# Nanobody substitutions against a GIY-YIG nuclease family protein

The target is a GIY-YIG nuclease family protein from Sphingomonadales.

Target sequence: MCALDASGSIAQSGAYLLLITLVEPVPFARAALGRHMLSGHLVYVGSARGAGGITARVARHLRRGKSVRWHVDELTNAAQMITALAVADGDECAIVAQLLKSRLFVPALKGFGSSDCRVCPAHLLKVAR

Starting nanobody, numbered sequentially along its chain: QVQLQESGGGLVQAGGSLRLSCAGSGRTFGIVPMAWFRQAPGKEREFVSSIDRGTGRTVYRDSVKGRFTIARDNAANAVYLQMNSLKPEDTAVYYCAAQRLLDFRLYWGQGTQVTVSS

Here is the predicted structure of the unmutated complex.
Amino acid sequence: MCALDASGSIAQSGAYLLLITLVEPVPFARAALGRHMLSGHLVYVGSARGAGGITARVARHLRRGKSVRWHVDELTNAAQMITALAVADGDECAIVAQLLKSRLFVPALKGFGSSDCRVCPAHLLKVAR
Amino acid sequence: QVQLQESGGGLVQAGGSLRLSCAGSGRTFGIVPMAWFRQAPGKEREFVSSIDRGTGRTVYRDSVKGRFTIARDNAANAVYLQMNSLKPEDTAVYYCAAQRLLDFRLYWGQGTQVTVSS
Repeated sequence: MCALDASGSIAQSGAYLLLITLVEPVPFARAALGRHMLSGHLVYVGSARGAGGITARVARHLRRGKSVRWHVDELTNAAQMITALAVADGDECAIVAQLLKSRLFVPALKGFGSSDCRVCPAHLLKVAR
Repeated sequence: QVQLQESGGGLVQAGGSLRLSCAGSGRTFGIVPMAWFRQAPGKEREFVSSIDRGTGRTVYRDSVKGRFTIARDNAANAVYLQMNSLKPEDTAVYYCAAQRLLDFRLYWGQGTQVTVSS
């Protein structure tokens, strides 16, 4: 698995992982998902298409103080640490399936980020204990 | 595996300054964020500051903003914590931490003692 930071350039479409460390609990509430406190070591799996591809999307996720556009923005705005890993031509749902099969990760919040996927319980995972 | 070594702790009077260093050694697989935590006796370990070594993004605990500054030296594989205007409340063991890419947890150093006397 290749680790790339914001200075790495991958303009093509594909998937990415955000390794998010939330030291302090972050409140998260949505009507469809309920109210939750999220913390710890989280992995968000996403995909990028269009101009700029993965590189542009990842660069945005690594910025501070973003206007919230996606659910994950509330986490990346609050995170103490983030690493991004790019998977050129990767498939978001396939990556989630592989991570769950590894037994190292479990869903962090059912339904988070999975509106485009019928088989994944969530695209936000947490390190299993 | 990454090994983290803190240094620069010591005894200082209130109002004084200290600069902590954290040097990483061993195999690295990328530029990962690094952070400082602290733990006073009988209390839980708490976050102090972090820096994204690639972008320079920093985060500070509210109680240290304006007094502490985290900085990086990527050529030396190190991060620093400049602590100014120290208070007795800052007395703690200070730990360096770094994100682990293999299992997405943290590497931890052994810690360095900071004692601030009145």

All structures and changes in binding described here are computed, not measured.

## CDR3 and its partners in the other loops

What happens when the starting nanobody takes T to D at position 58 in CDR2, along with F to H at position 104 and L to S at position 106 in CDR3?

The mutant is predicted to bind far worse, and it has no reliable pose on the target. In the starting design, the binder's F104 lies against the target's L19, V43 and F105, and its backbone hydrogen bonds to the target's H41. The binder's L106 rests on H41 and M81, while T58 makes no lasting contact. Putting polar side chains in place of two hydrophobic ones plausibly weakens this packing, though the three effects cannot be separated. The starting design remains the template, the best design so far, on which the next mutant is built.

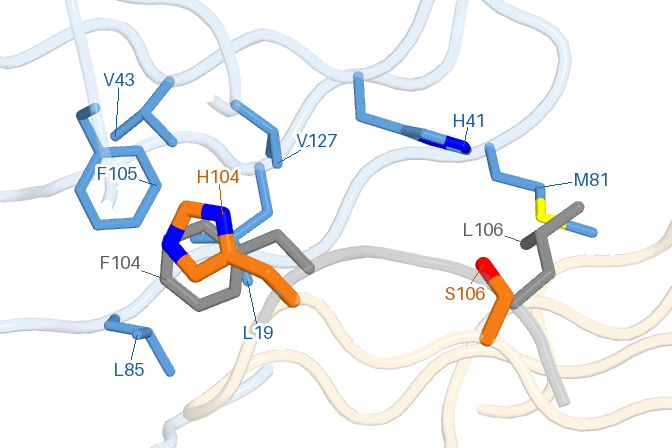
F to H at position 104 and L to S at position 106 are laid onto the template's pose near the target's L19, H41, V43, M81 and F105, with old side chains gray, new ones orange and target residues blue. In every panel, a dashed line is a polar contact in that particular model; the text goes by what most predictions agree on, which may be fewer bonds.

How does Q to H at position 99, at the base of CDR3, affect binding?

It is predicted to improve binding. The binder's Q99 hydrogen bonds to the target's T21, T83 and the backbone of L19, and packs against M81. H99 gives up the backbone bond but keeps both threonine bonds, and its ring packs against L19, M81, I82 and T83. Histidine seems to suit this mix of hydroxyl groups and hydrophobic side chains because it offers both polar nitrogens and a flat face. The binder's I31, P33 and L101 also gain contacts, with the target's A3, T83 and L85 respectively. This mutant becomes the template.

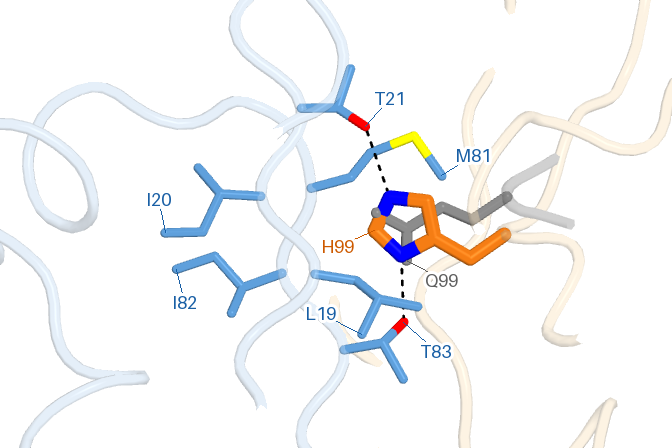
Q to H at position 99 is shown with the target's L19, T21, M81, I82 and T83.

What follows from H to S at position 99?

The prediction is a large impairment of binding, with no dependable pose. Serine can form hydrogen bonds, but it is probably too short to span the target's T21 and T83, and it offers little surface to replace the ring against L19 and M81. The template keeps H99.

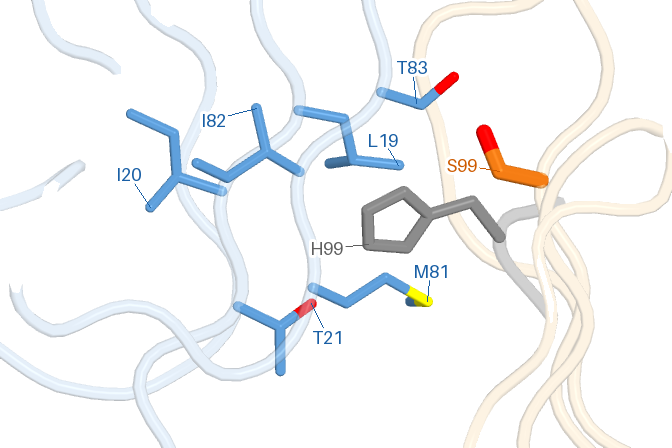
H to S at position 99 appears beside the target's L19, T21, M81 and T83.

How does a mutant fare with P to N at position 33 in CDR1, G to F at position 54 in CDR2 and H to L at position 99?

Together these substitutions are predicted to impair binding severely, and no convincing complex emerges. The binder's P33 and H99 both lie on the target's M81, I82 and T83, so this stretch has two partners altered at once. The binder's G54 only grazes the target's A6, and phenylalanine adds considerable bulk there. Any of the three could contribute, and none is carried forward.

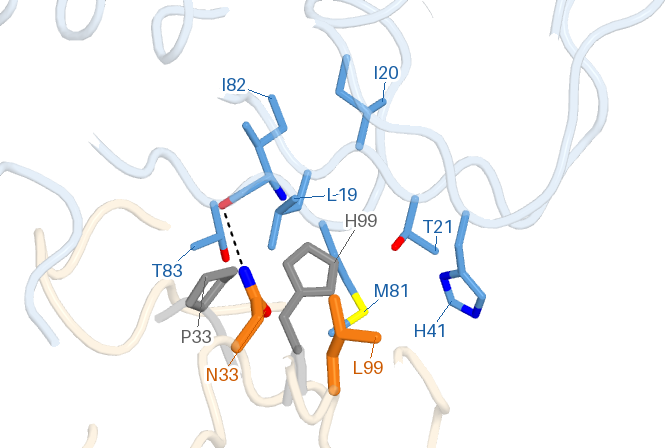
H to L at position 99 and P to N at position 33 are shown with the target's L19, T21, M81, I82 and T83.

What is the effect of H to P at position 99?

Predicted binding falls steeply. The binder's P99 only brushes the target's M81 and T83, and the hydrogen bonds to T21 and T83 disappear. The binder's P33 also loses its contact with T83. Proline has no polar side-chain atoms and restricts the backbone, so it may both strip away the bonds and disturb the loop. The template is unchanged.

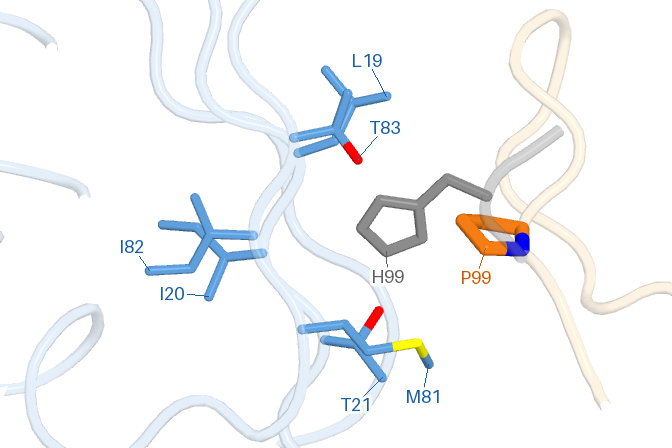
H to P at position 99 is drawn among the target's L19, T21, M81 and T83.

And what about H to L at position 99 by itself?

This too is predicted to impair binding greatly, leaving the pose uncertain. Leucine is close to histidine in size and is hydrophobic, but its side chain cannot hydrogen bond to the target's T21 or T83. Bulk alone is apparently insufficient here. This substitution could by itself account for the result of the earlier triple mutant that contains it. H99 stays.

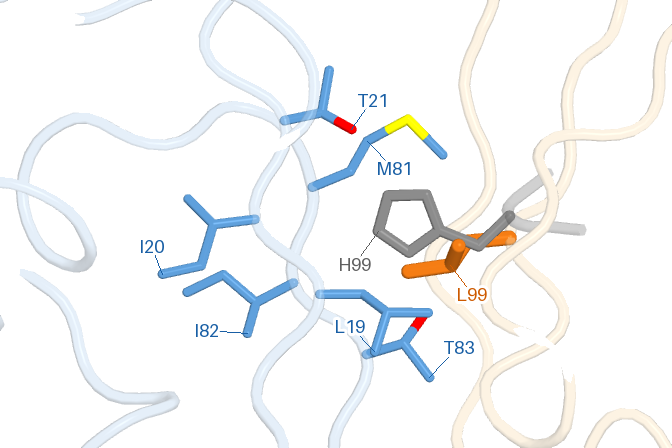
H to L at position 99 is laid onto the template's pose near the target's L19, T21, M81 and T83.

What comes of S to A at position 50 and G to S at position 54, both in CDR2, combined with L to R at position 101 in CDR3?

Binding is predicted to be much weaker, and the mutant cannot be placed with confidence. Alanine lacks the hydroxyl with which the binder's S50 bonds to the backbone of the target's Q80. Arginine brings a charge to the spot where the binder's L101 meets the target's hydrophobic L85. Either seems a likelier cause than the small change at position 54, which scarcely reaches the target's A6, but none is tested alone. The template stands.

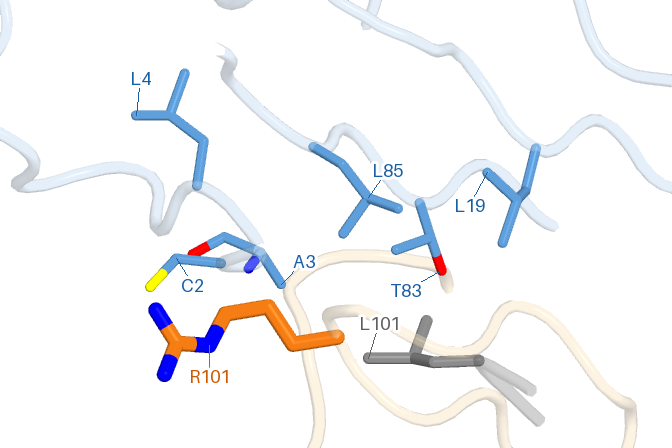
L to R at position 101 is laid onto the template's pose near the target's L19, T83 and L85.

Where do G to S at position 30 and P to D at position 33, both in CDR1, lead when joined by H to L at position 99?

They lead to a large predicted impairment, again without a trustworthy pose. The binder's G30 has no consistent target contact, whereas aspartate puts a charge where P33 packs against the target's M81, I82 and T83. Since leucine at position 99 is already very damaging alone, this mutant says little about the two CDR1 substitutions. All three are dropped.

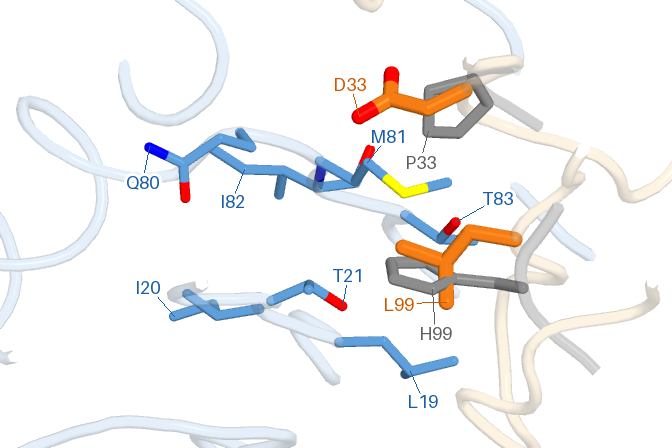
H to L at position 99 and P to D at position 33 are laid onto the template's pose beside the target's T21, M81, I82 and T83.

Does L to I at position 102 in CDR3 make a difference?

It is predicted to leave binding essentially unchanged. Neither side chain makes a steady contact with the target, and the two are alike in size and hydrophobicity, which fits a neutral result. The template retains L102.

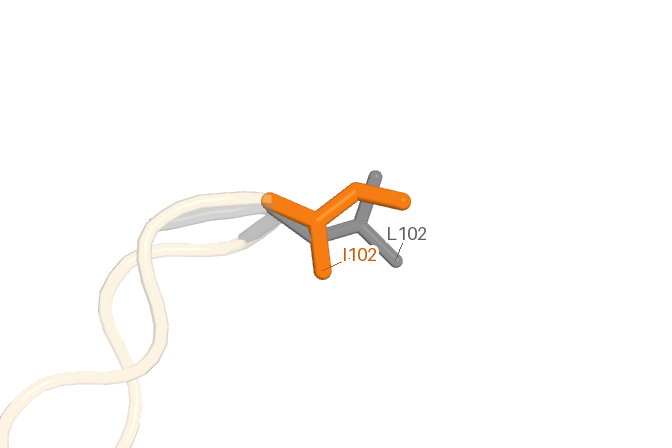
L to I at position 102 is shown, with no target residue close enough to be drawn.

How does the template respond to F to L at position 29 in CDR1, H to N at position 99 and F to L at position 104?

This combination is predicted to impair binding sharply. Position 29 stays out of steady contact with the target. The binder's N99 still touches the target's L19 and bonds to T83, but loses the T21 bond and the packing on M81 and I82. The binder's F104 covers the target's L17, L19, V43, L85 and F105, of which leucine reaches only L19 and F105. Both CDR3 replacements keep some of the original chemistry but seem too small, and their shares of the loss are unknown. The template stays as it is.

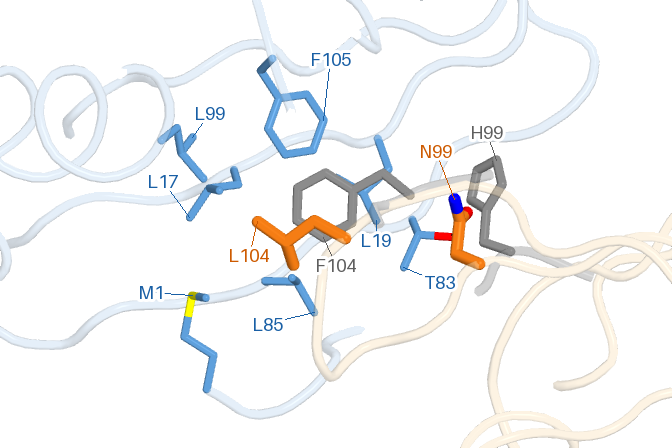
F to L at position 104 and H to N at position 99 are shown with the target's L17, L19, T83, L85 and F105.

## The CDR2 edge

What do D to N at position 52, G to D at position 54 and T to E at position 55 do together?

They are predicted to improve binding. The binder's D52 hardly touches the target's L62, whereas N52 hydrogen bonds to the backbone of the target's I82. An amide can donate a hydrogen bond, which a charged aspartate cannot, and that may explain the new link. The binder's D54 and E55 make no steady contacts, losing the faint ones their predecessors have with the target's A6.

Nearby, the binder's R53 now packs against the target's D5 and forms a salt bridge with it, and R57 gains a bond to the backbone of the target's L62. The binder's F104 loses its contact with L85. The gain belongs to the three substitutions as a group, and all three enter the new template.

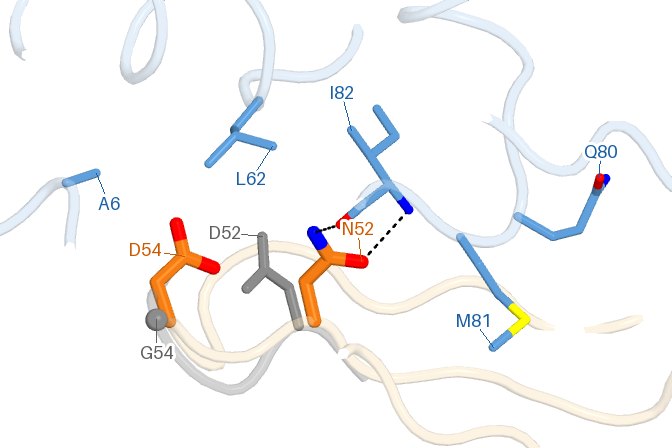
D to N at position 52 and G to D at position 54 appear with the target's A6, L62 and I82.

## CDR3 and CDR1 along the target's strands

What does R to V at position 100 in CDR3 do?

The substitution is predicted to impair binding. The binder's R100 has no steady target contact, and V100 merely skims the target's L19, so direct contacts do not explain the result. Elsewhere the binder's L101 gains packing on the target's T83, but I31 loses A3 and R105 loses V127. An indirect effect on loop shape is possible. R100 is kept.

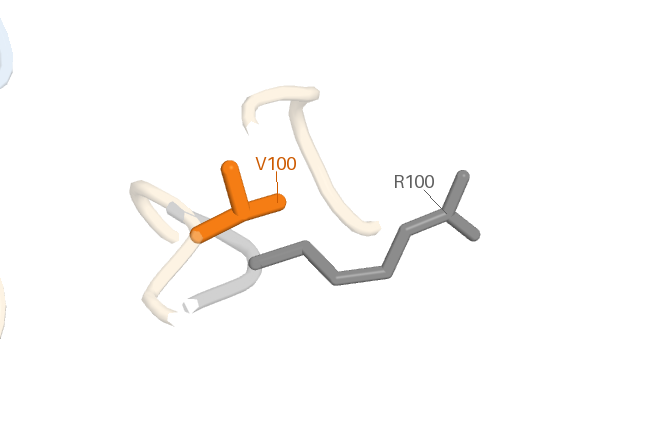
R to V at position 100 is shown, with no target residue near enough to be drawn.

How does P to N at position 33 behave on its own?

A large loss of binding is predicted. The binder's N33 still packs on the target's M81 and forms a hydrogen bond to T83, but it loses proline's packing on I82 and T83, and the nanobody shifts on the target. The binder's V32 picks up T83, and its F104 picks up H41 and V127. Meanwhile the binder's I31, A35 and F47 lose the target's A3, M81 and V23, respectively. Proline's rigid, nonpolar ring probably helps seat the whole face, and a new hydrogen bond does not compensate. P33 remains in the template.

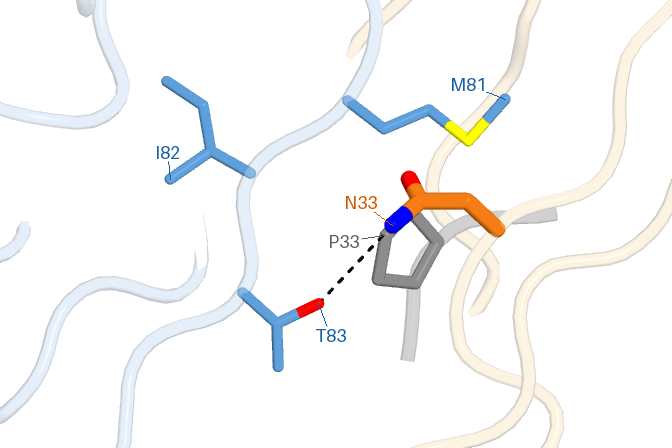
P to N at position 33 is drawn against the target's M81, I82 and T83.

What is the outcome of L to P at position 106 in CDR3?

Binding is predicted to suffer badly. The binder's L106 spans the target's H41 and M81, whereas proline reaches only H41. The lost hydrophobic contact is one likely cost, and proline's constraint on the backbone may be another. The template keeps its leucine.

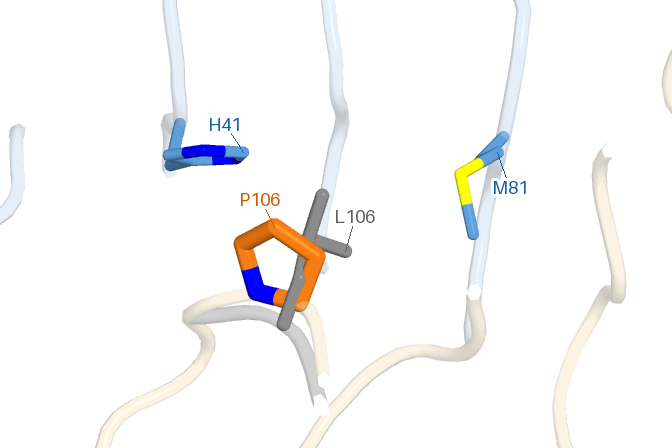
L to P at position 106 is shown next to the target's H41 and M81.

What about L to V at position 101 in CDR3?

Predicted binding stays about level. In this template the binder's L101 makes only glancing contact with the target's L19 and T83, while V101 packs against L85. Exchanging one peripheral contact for another seems to matter little, and L101 is retained.

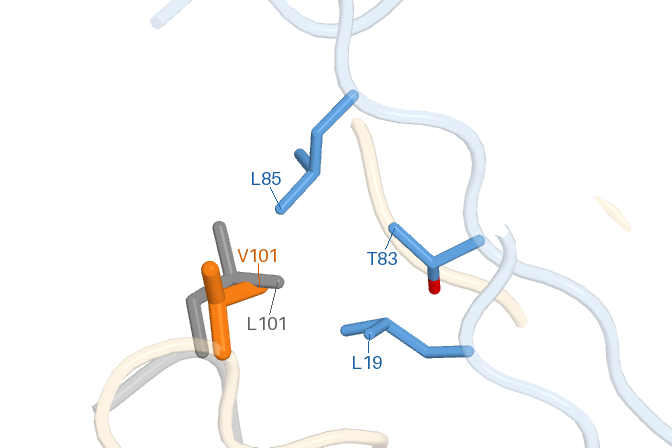
L to V at position 101 is shown with the target's L19, T83 and L85.

## The interface as a whole

The best design carries Q to H at position 99, D to N at position 52, G to D at position 54 and T to E at position 55. It is predicted to bind far better than the starting nanobody, although confidence in its modelled interface is only moderate.

Its sequence is: QVQLQESGGGLVQAGGSLRLSCAGSGRTFGIVPMAWFRQAPGKEREFVSSINRDEGRTVYRDSVKGRFTIARDNAANAVYLQMNSLKPEDTAVYYCAAHRLLDFRLYWGQGTQVTVSS

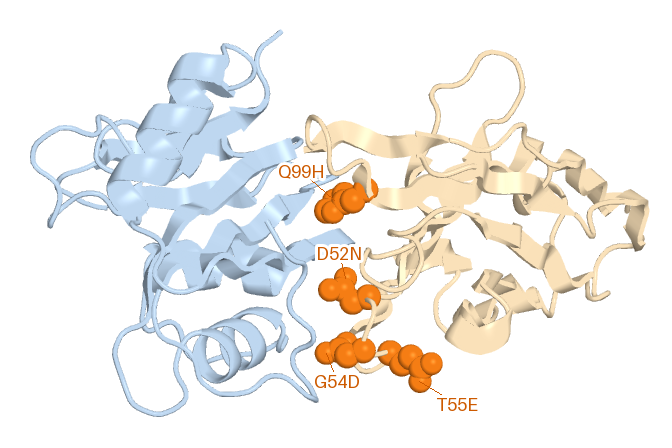
The whole complex is shown with the target pale blue, the binder pale orange and the side chains that differ from the start as orange spheres.

The predictions favor a binder that covers the target's strand from Q80 to T83 and the neighboring strands. Binder position 99 needs a side chain that can both pack and bond to the target's T21 and T83. Histidine does this best among those tried, ahead of glutamine, while serine, proline and leucine fare far worse. Proline at position 33 and leucine at position 106 are favored for their packing on the target's M81. A large aromatic side chain at position 104 appears to suit the target's L17, L19, V43 and F105, though it is only ever changed alongside other positions.

In CDR2, the models favor N52, D54 and E55 as a set, with the binder's S50, N52 and R57 bonding to the target's backbone and R53 pairing with the target's D5. Positions 101 and 102 tolerate the similar hydrophobic residues tried. The predictions argue against removing the hydrogen bonds at position 99, putting asparagine at position 33 or proline at position 106, and assuming that a residue without target contacts, such as the binder's R100, is free to change.